User: This site on a DUF1735 domain-containing protein from Hymenobacter mixes exposed strand backbone, nonpolar patches and charged arginines. How can a 69-residue minibinder satisfy all three?

Target: MRTLFYSLRLAGLLAVAAGAVSSCLNPPDYSTTPSIDNAQLTSTRLGTGGARRDSMVVSVTYQDGNGDLGLSDADIAGPFASNPKNYFLQPQLKNATTGVFADFTTSTIPLGQYNGRYPRITADGTKEAPVKGTLQYGQAFLLGSPFRPGQEVRFVVSIQDRALNRSNVVTTNSIIIP

Starting binder: QDQVFYNESQVAQEAEALLKRFLRDGDPEDAEEAIKMIREILSNHEFSKSINMALSKIMRKMIRALAQQ

A model of the two together, with the target as the first chain:
């Protein structure tokens, strides 16, 4: 009879503690579709002579409810070989007369020319968990290729997770090509 | 997370364009700056194996061509 009463009280205490621990371990409730915000464009002119270039960096803040962001080399060699790009980057130029931005394309630079891949943000084998952070994606442009001095450029950005969910679209600030 | 990820295909295309310019014009400043650019990118970023090999090959060609001047 004494041992039974202690066992019942101990079981009750463990149940309460287990409930409290579960409540303290709830992660943020983010959507499993990634979202991005705070798109920023910076540009630094680097190099000398014919190797002069504008090193542009696009920064976004991301959130994703299950942390399935990025593609590894193994991913693109195997299960994602037919979907190897997960970073969608579109330059836009301002029409100097109308002030309206339009997608930049030429006969040799189609839509999607600047799409790419960002690598896995979490280690392989990590359990699904919410993530947030900053993704910085760089692109260098040789002077005059394709942008000319005085043009005003911005970028439209979206990302994709490994479940092929596309984020919302964001647009950077503009810069003027020096 | 301060890491900058680069557009892999565009990095290789730009490095190839610089190599072609150096081989055409022979300006050693273009080759030296291209080598510097490739080294900085490779040291600060993780690329696919194929892109790393392409960039390293381009850099080796530039170094070899500079040594022959």
């Amino acid at each position: 009879m004494r041992t039974l009463f202690y066992s019942l009280r101990l079981a009750g205490l463990l149940a309460v503690a287990a409930g409290a621990v579960s409540s303290c371990l709830n992660p943020p409730d983010y959507s499993t579709t990634p979202s991005i915000d705070n798109a920023q464009l910076t540009s630094t002119r680097l190099g000398t002579g014919g190797a002069r270039r504008d090193s542009m960096v696009v920064s976004v803040t991301y959130q994703d409810g299950n942390g399935d962001l990025g593609l590894s080399d193994a991913d693109i060699a195997g299960p994602f070989a037919s979907n190897p790009k997960n970073y969608f980057l579109q330059p836009q130029l301002k029409n100097a007369t109308t002030g309206v931005f339009a997608d930049f394309t030429t006969s040799t630079i189609p839509l999607g020319q600047y799409n790419g891949r960002y690598p896995r943000i979490t280690a392989d084998g990590t359990k699904e968990a919410p993530v947030k952070g900053t993704l910085q994606y760089g692109q260098a442009f040789l002077l005059g290729s394709p942008f000319r001095p005085g043009q005003e450029v911005r970028f439209v950005v979206s990302i994709q997770d490994r479940a092929l969910n596309r984020s919302n679209v964001v647009t950077t600030n503009s810069i003027i090509i020096p | 997370q301060d890491q900058v990820f680069y557009n892999e295909s565009q990095v290789a295309q730009e490095a190839e364009a610089l190599l072609k310019r150096f081989l055409r014009d022979g300006d050693p400043e273009d080759a030296e700056e291209a080598i510097k650019m490739i080294r900085e990118i490779l040291s600060n970023h993780e690329f696919s194996k194929s892109i790393n090999m392409a960039l390293s090959k381009i850099m080796r060609k530039m170094i070899r061509a500079l040594a022959q001047q």

Expert: It starts by laying its N-terminal loop along a target strand, with two helices resting nearby. All structures and outcomes here are computed predictions, not assay measurements.

User: Binder loop residue Phe5 touches target Pro119, Leu135 and Tyr137 and pairs its backbone with Gln136 and Gly138. Met37, in binder helix 2, meets target Arg53. Briefly, what do F5N and M37E do to binding?

Expert: They are predicted to impair it, and the mutant cannot be placed reliably. Lost nonpolar contact may matter, but neither mutation can be blamed alone.

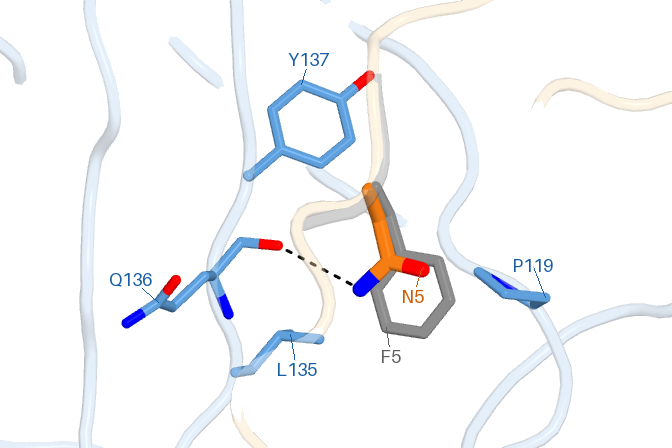
F5N near target Pro119, Leu135 and Tyr137, with the old side chain gray, the new one orange and target residues blue. Only one of the repeated predictions is pictured each time, with dashes for its possible hydrogen bonds; some don't hold up in repeat predictions, and the text doesn't count them.

User: Binder Tyr6 lies against target Gly138. Give me a call on Y6F: keep, cut or indifferent?

Expert: Cut; predicted binding worsens, and the docking becomes uncertain. Only a hydroxyl is removed, and the contacts don't explain its importance.

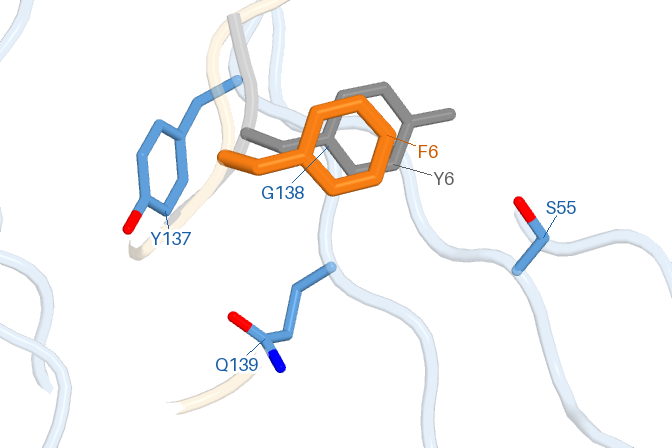
Y6F beside target Tyr137, Gly138 and Gln139.

User: Binder Asn7 touches target Tyr137 and hydrogen-bonds to Gln139 and the backbones of Tyr114 and Gly138. Say whether N7G raises binding.

Expert: It doesn't; it lowers predicted binding, leaving no dependable arrangement. Glycine probably forfeits the side-chain hydrogen bonds and loosens the loop.

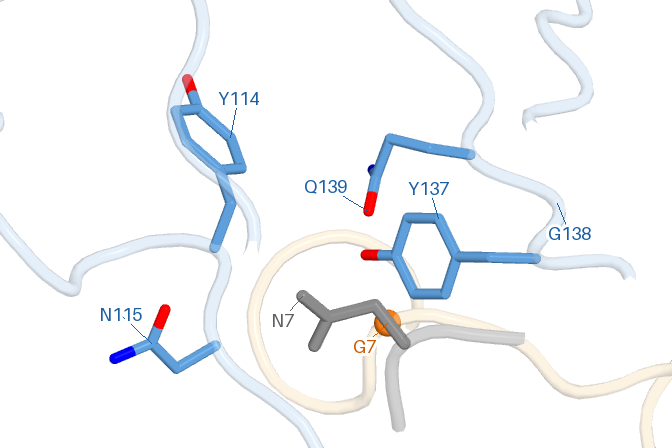
N7G among target Tyr114, Tyr137, Gly138 and Gln139.

User: Back to binder Tyr6, on target Gly138. True or false: Y6N changes binding very little.

Expert: False; modelled binding deteriorates, with no trustworthy placement. A small polar side chain apparently cannot replace tyrosine. The starting design remains the incumbent.

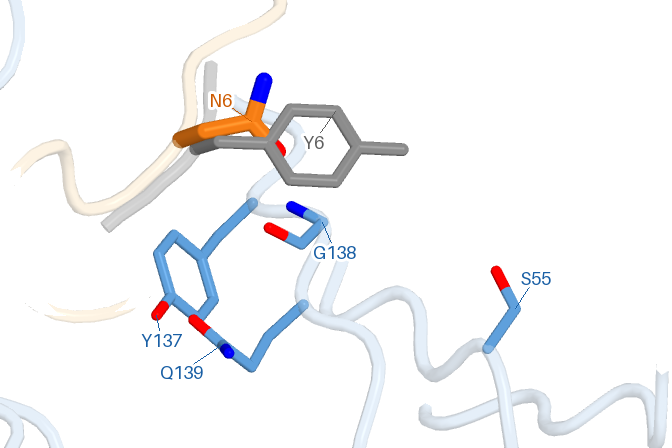
Y6N beside target Tyr137, Gly138 and Gln139.

User: Phe47, in a later binder loop, only grazes target Asp73. Gain, loss or no change from F47G?

Expert: A predicted gain, making this the incumbent. Gly47 just brushes target Asp73 and Arg117, but the binder shifts: its Glu14 reaches target Leu142, and its Ser48 backbone bonds to target Asp73. A smaller, more flexible residue may let it settle better.

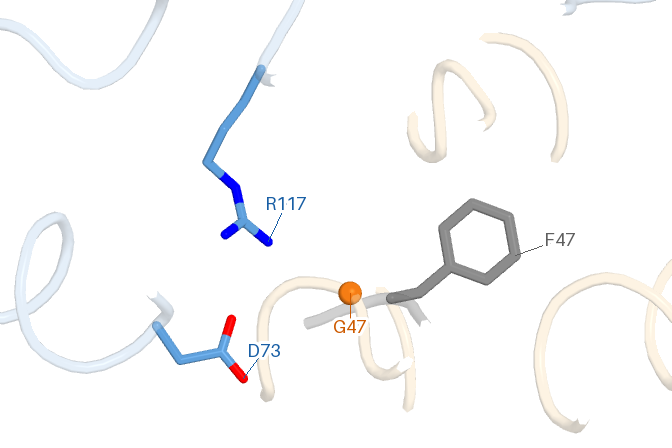
F47G near target Asp73 and Arg117.

User: In binder helix 1, Glu14 rests on target Leu142, which Ala17 hardly reaches. Will E14M with A17T engage the target more strongly?

Expert: Yes, more strongly in the prediction, and both carry forward. Met14 contacts target Arg53, Ala140 and Leu142, while Thr17 also meets Leu142. Better cover for that leucine plausibly outweighs losing the binder's Ser48 bond, though the mutations' shares are unknown.

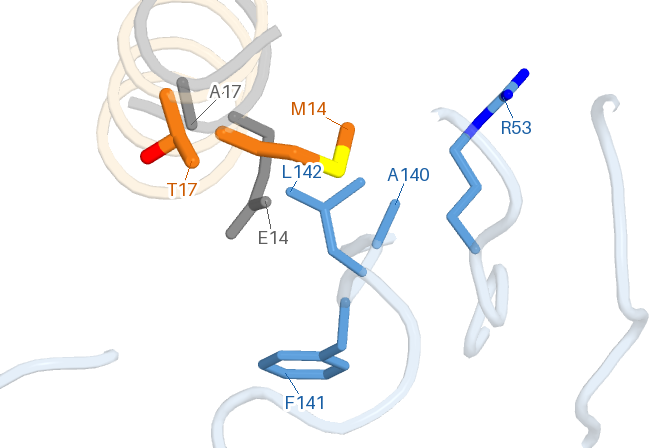
E14M and A17T by target Arg53, Ala140 and Leu142.

User: This incumbent's Tyr6 still touches target Gly138. Briefly, Y6N and binding now?

Expert: It impairs predicted binding. Asn6 merely skims target Tyr137 and Gly138. The binder moves, gaining contacts through its Gln1 while its Val4 leaves target Val57. Tyrosine may help seat this loop.

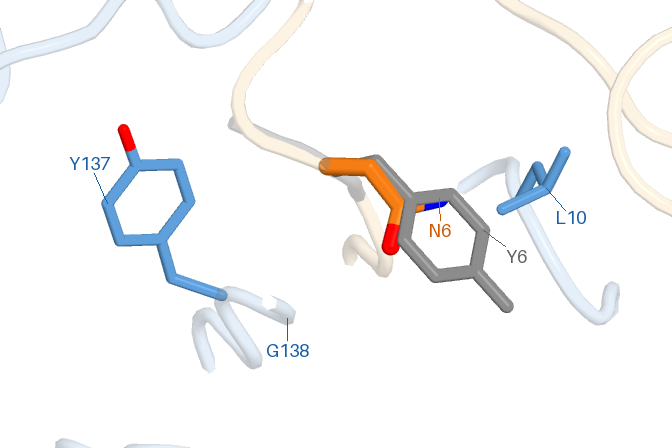
Y6N near target Tyr137 and Gly138.

User: Binder Leu18 touches target Ala51 and Leu142, and binder Arg21 bonds to the target's Gly50 backbone. L18K with R21H: keep, cut or indifferent?

Expert: Cut; computed binding worsens sharply. Lys18 only grazes target Gly50, His21 holds no lasting contact, and the shifted binder loses contacts from its Thr17, Glu29 and Glu33. Charge on a nonpolar patch and the missing hydrogen bond could both contribute.

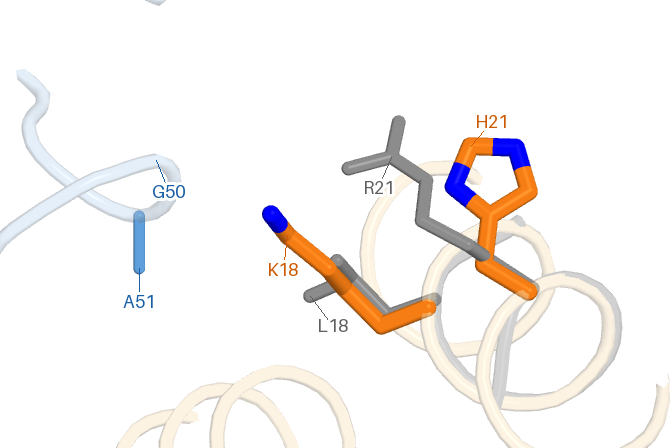
L18K and R21H near target Gly50 and Ala51, with the old binder overlaid on the new pose.

User: Binder Val4 touches target Val57 and Gln136; binder Ser9 brushes target Lys85 and Asn115. Binder Met14 covers target Arg53, Ala140 and Leu142, and the binder's Lys49 backbone bonds to target Asp73. Say whether V4A, S9M, M14Y and K49I together raise binding.

Expert: They don't; predicted binding falls greatly. Ala4 scarcely reaches target Gln136, Met9 finds no stable partner, Tyr14 keeps target Ala140 and Leu142, and Ile49 retains the backbone bond. The binder shifts, and its Asn7 and Gln10 lose bonds to the target backbone. That disruption may explain the loss, but no single cause is isolated.

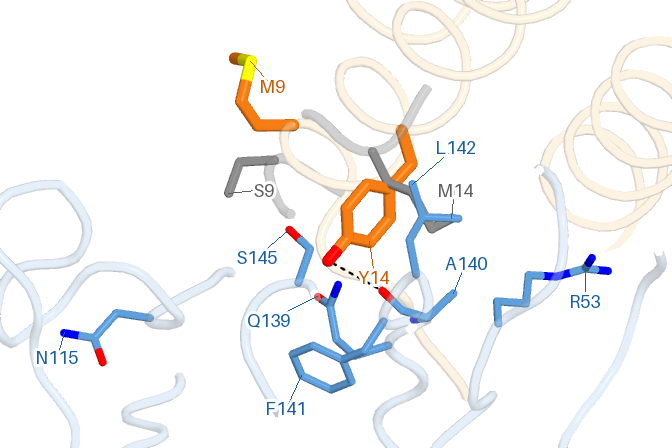
M14Y and S9M with target Arg53, Asn115, Ala140 and Leu142.

User: Next come V4I, M14V, E33Q and M37F. Binder Val4 and Met14 sit as before; its Glu33 touches target Gly47 and Ala51 and salt-bridges Arg53, which binder Met37 also touches. True or false: binding differs little from the incumbent's.

Expert: False; predicted binding improves, and all four stay. Ile4 keeps valine's partners, Val14 touches only target Leu142, and Gln33 keeps its packing without the salt bridge. Phe37 lies on target Arg53 and Ala140, while binder Glu40 takes over the bridge. An aromatic ring and a carboxylate may suit that arginine, but credit belongs to the set.

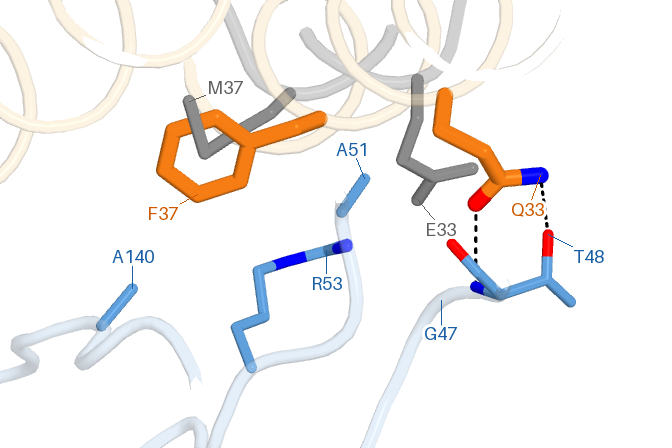
E33Q and M37F by target Gly47, Ala51, Arg53 and Ala140.

User: Binder Gln3 grazes target Gln136, and binder Asn7 engages target Tyr114, Tyr137 and Gly138. Binder Gln33 touches target Gly47 and Ala51, and binder Ser48 bonds to target Arg117. Gain, loss or no change from Q3M, N7Y, Q33H and S48P?

Expert: A large predicted loss, with no credible docking. Tyrosine may not fit asparagine's niche, and proline lacks serine's hydroxyl, but the four effects cannot be separated.

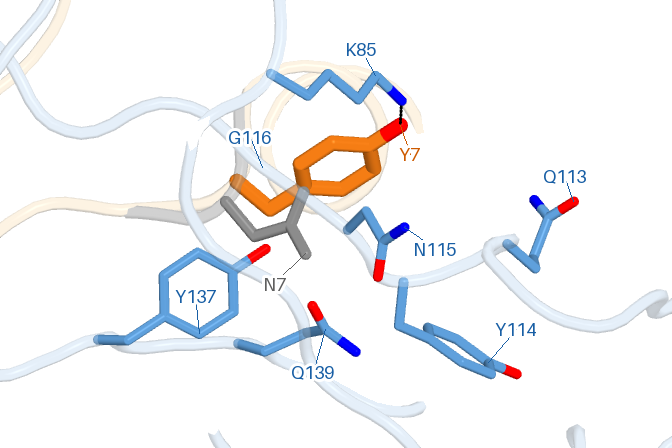
N7Y among target Tyr114, Tyr137 and Gln139.

User: Binder Phe5 touches target Pro119 and Leu135, pairing its backbone with Gln136 and Gly138. Will F5Y engage the target more strongly?

Expert: No, about as strongly by prediction, so the incumbent stays. Tyr5 preserves those contacts, and binder Asn7 gains a bond to target Gln139. The hydroxyl seems merely tolerated.

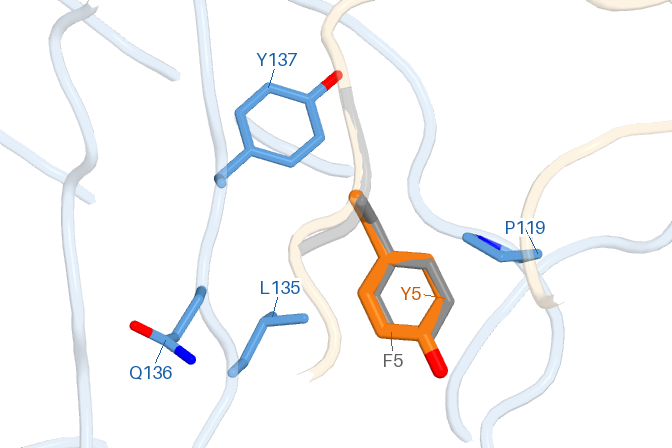
F5Y beside target Pro119, Leu135 and Gln136.

User: Binder Ser9 and Met62, in helices 1 and 3, have no persistent target partners. Briefly, S9K with M62K and binding?

Expert: They impair modelled binding. Lys9 approaches target Lys85, while Lys62 stays off the interface. Binder Glu8 also nears target Asp73, and binder Asp30 loses its bond to target Gly50. Like charges may repel, though M62K could instead unsettle the binder's fold.

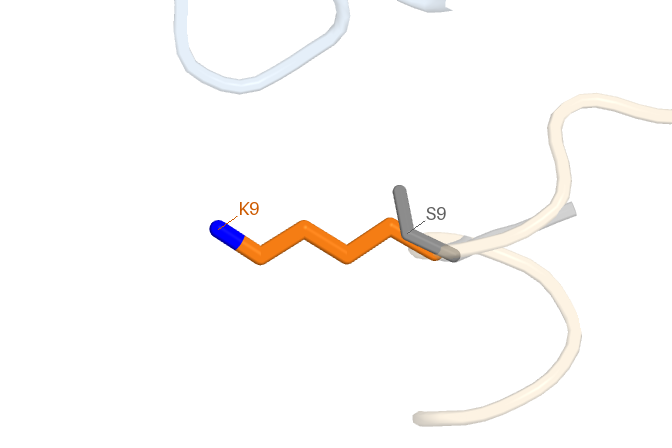
S9K, with no target residue near enough to draw.

User: Binder Phe37 lies on target Arg53 and Ala140. Your call on F37R: keep, cut or indifferent?

Expert: Cut; expected binding worsens. Arg37 still touches target Arg53, probably at the cost of repulsion between positive charges. Binder Glu29, Asp30 and Lys49 also lose hydrogen bonds to the target.

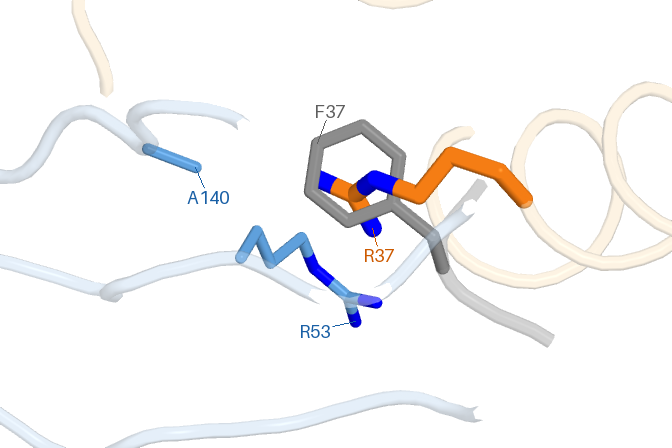
F37R against target Arg53 and Ala140.

User: Return to binder Phe5, on target Pro119 and Leu135. Say whether F5E raises binding.

Expert: It doesn't; predicted binding is flat, and Phe5 stays. Glu5 touches target Pro119 and Tyr137 and preserves the backbone pairing with Gln136 and Gly138, suggesting that pairing matters more than the ring.

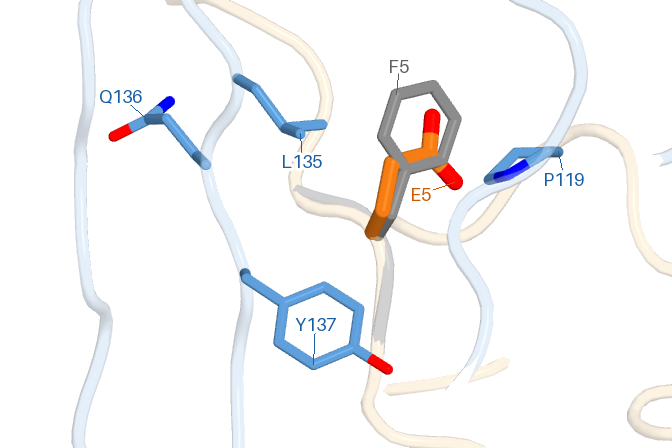
F5E beside target Pro119, Gln136 and Tyr137.

User: Asp30, in binder helix 2, bonds to the target's Gly50 backbone. True or false: D30L changes binding very little.

Expert: False; predicted binding improves, so it is kept. Leu30 rests against target Gly50 and Ala51, and binder Asn7 gains a bond to target Gln139. Covering those small residues may be worth more than a hydrogen bond that requires stripping water from a charge.

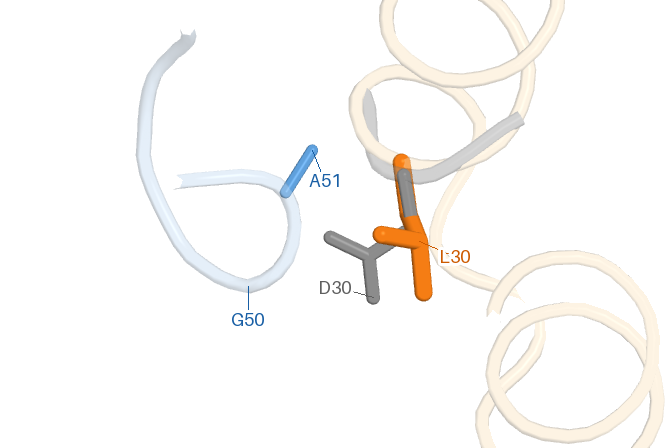
D30L beside target Gly50 and Ala51.

User: Which design is best overall, and what does this target want?

Expert: That last mutant, carrying V4I, E14V, A17T, D30L, E33Q, M37F and F47G. Its predicted binding is far better than the start's, with a confidently modelled interface.

Final binder: QDQIFYNESQVAQVAETLLKRFLRDGDPELAEQAIKFIREILSNHEGSKSINMALSKIMRKMIRALAQQ

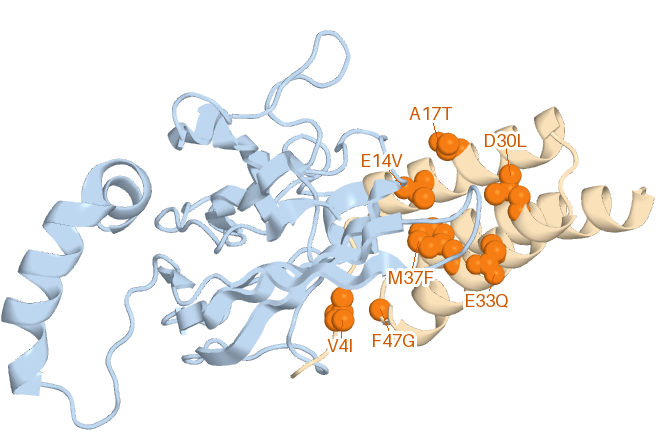
The final complex, with the target pale blue, the binder pale orange and side chains changed from the start as orange spheres.

The predictions favor a binder loop whose backbone pairs with target Gln136 and Gly138. Keep binder Tyr6 and Asn7; position 5 accepts phenylalanine, tyrosine or glutamate, and position 4 valine or isoleucine. Glycine is preferred to phenylalanine at binder position 47.

On the helices, they favor uncharged packing: binder Val14, Thr17 and Leu18 around target Leu142, binder Leu30 over target Gly50 and Ala51, and binder Phe37 on target Arg53, with binder Glu40 supplying the countercharge. Support for positions 4, 14, 17 and 18 comes only from combined mutations.

Avoid positive charge facing target Arg53, and probably near Lys85 or the Leu142 patch, along with changes that break the loop's backbone pairing.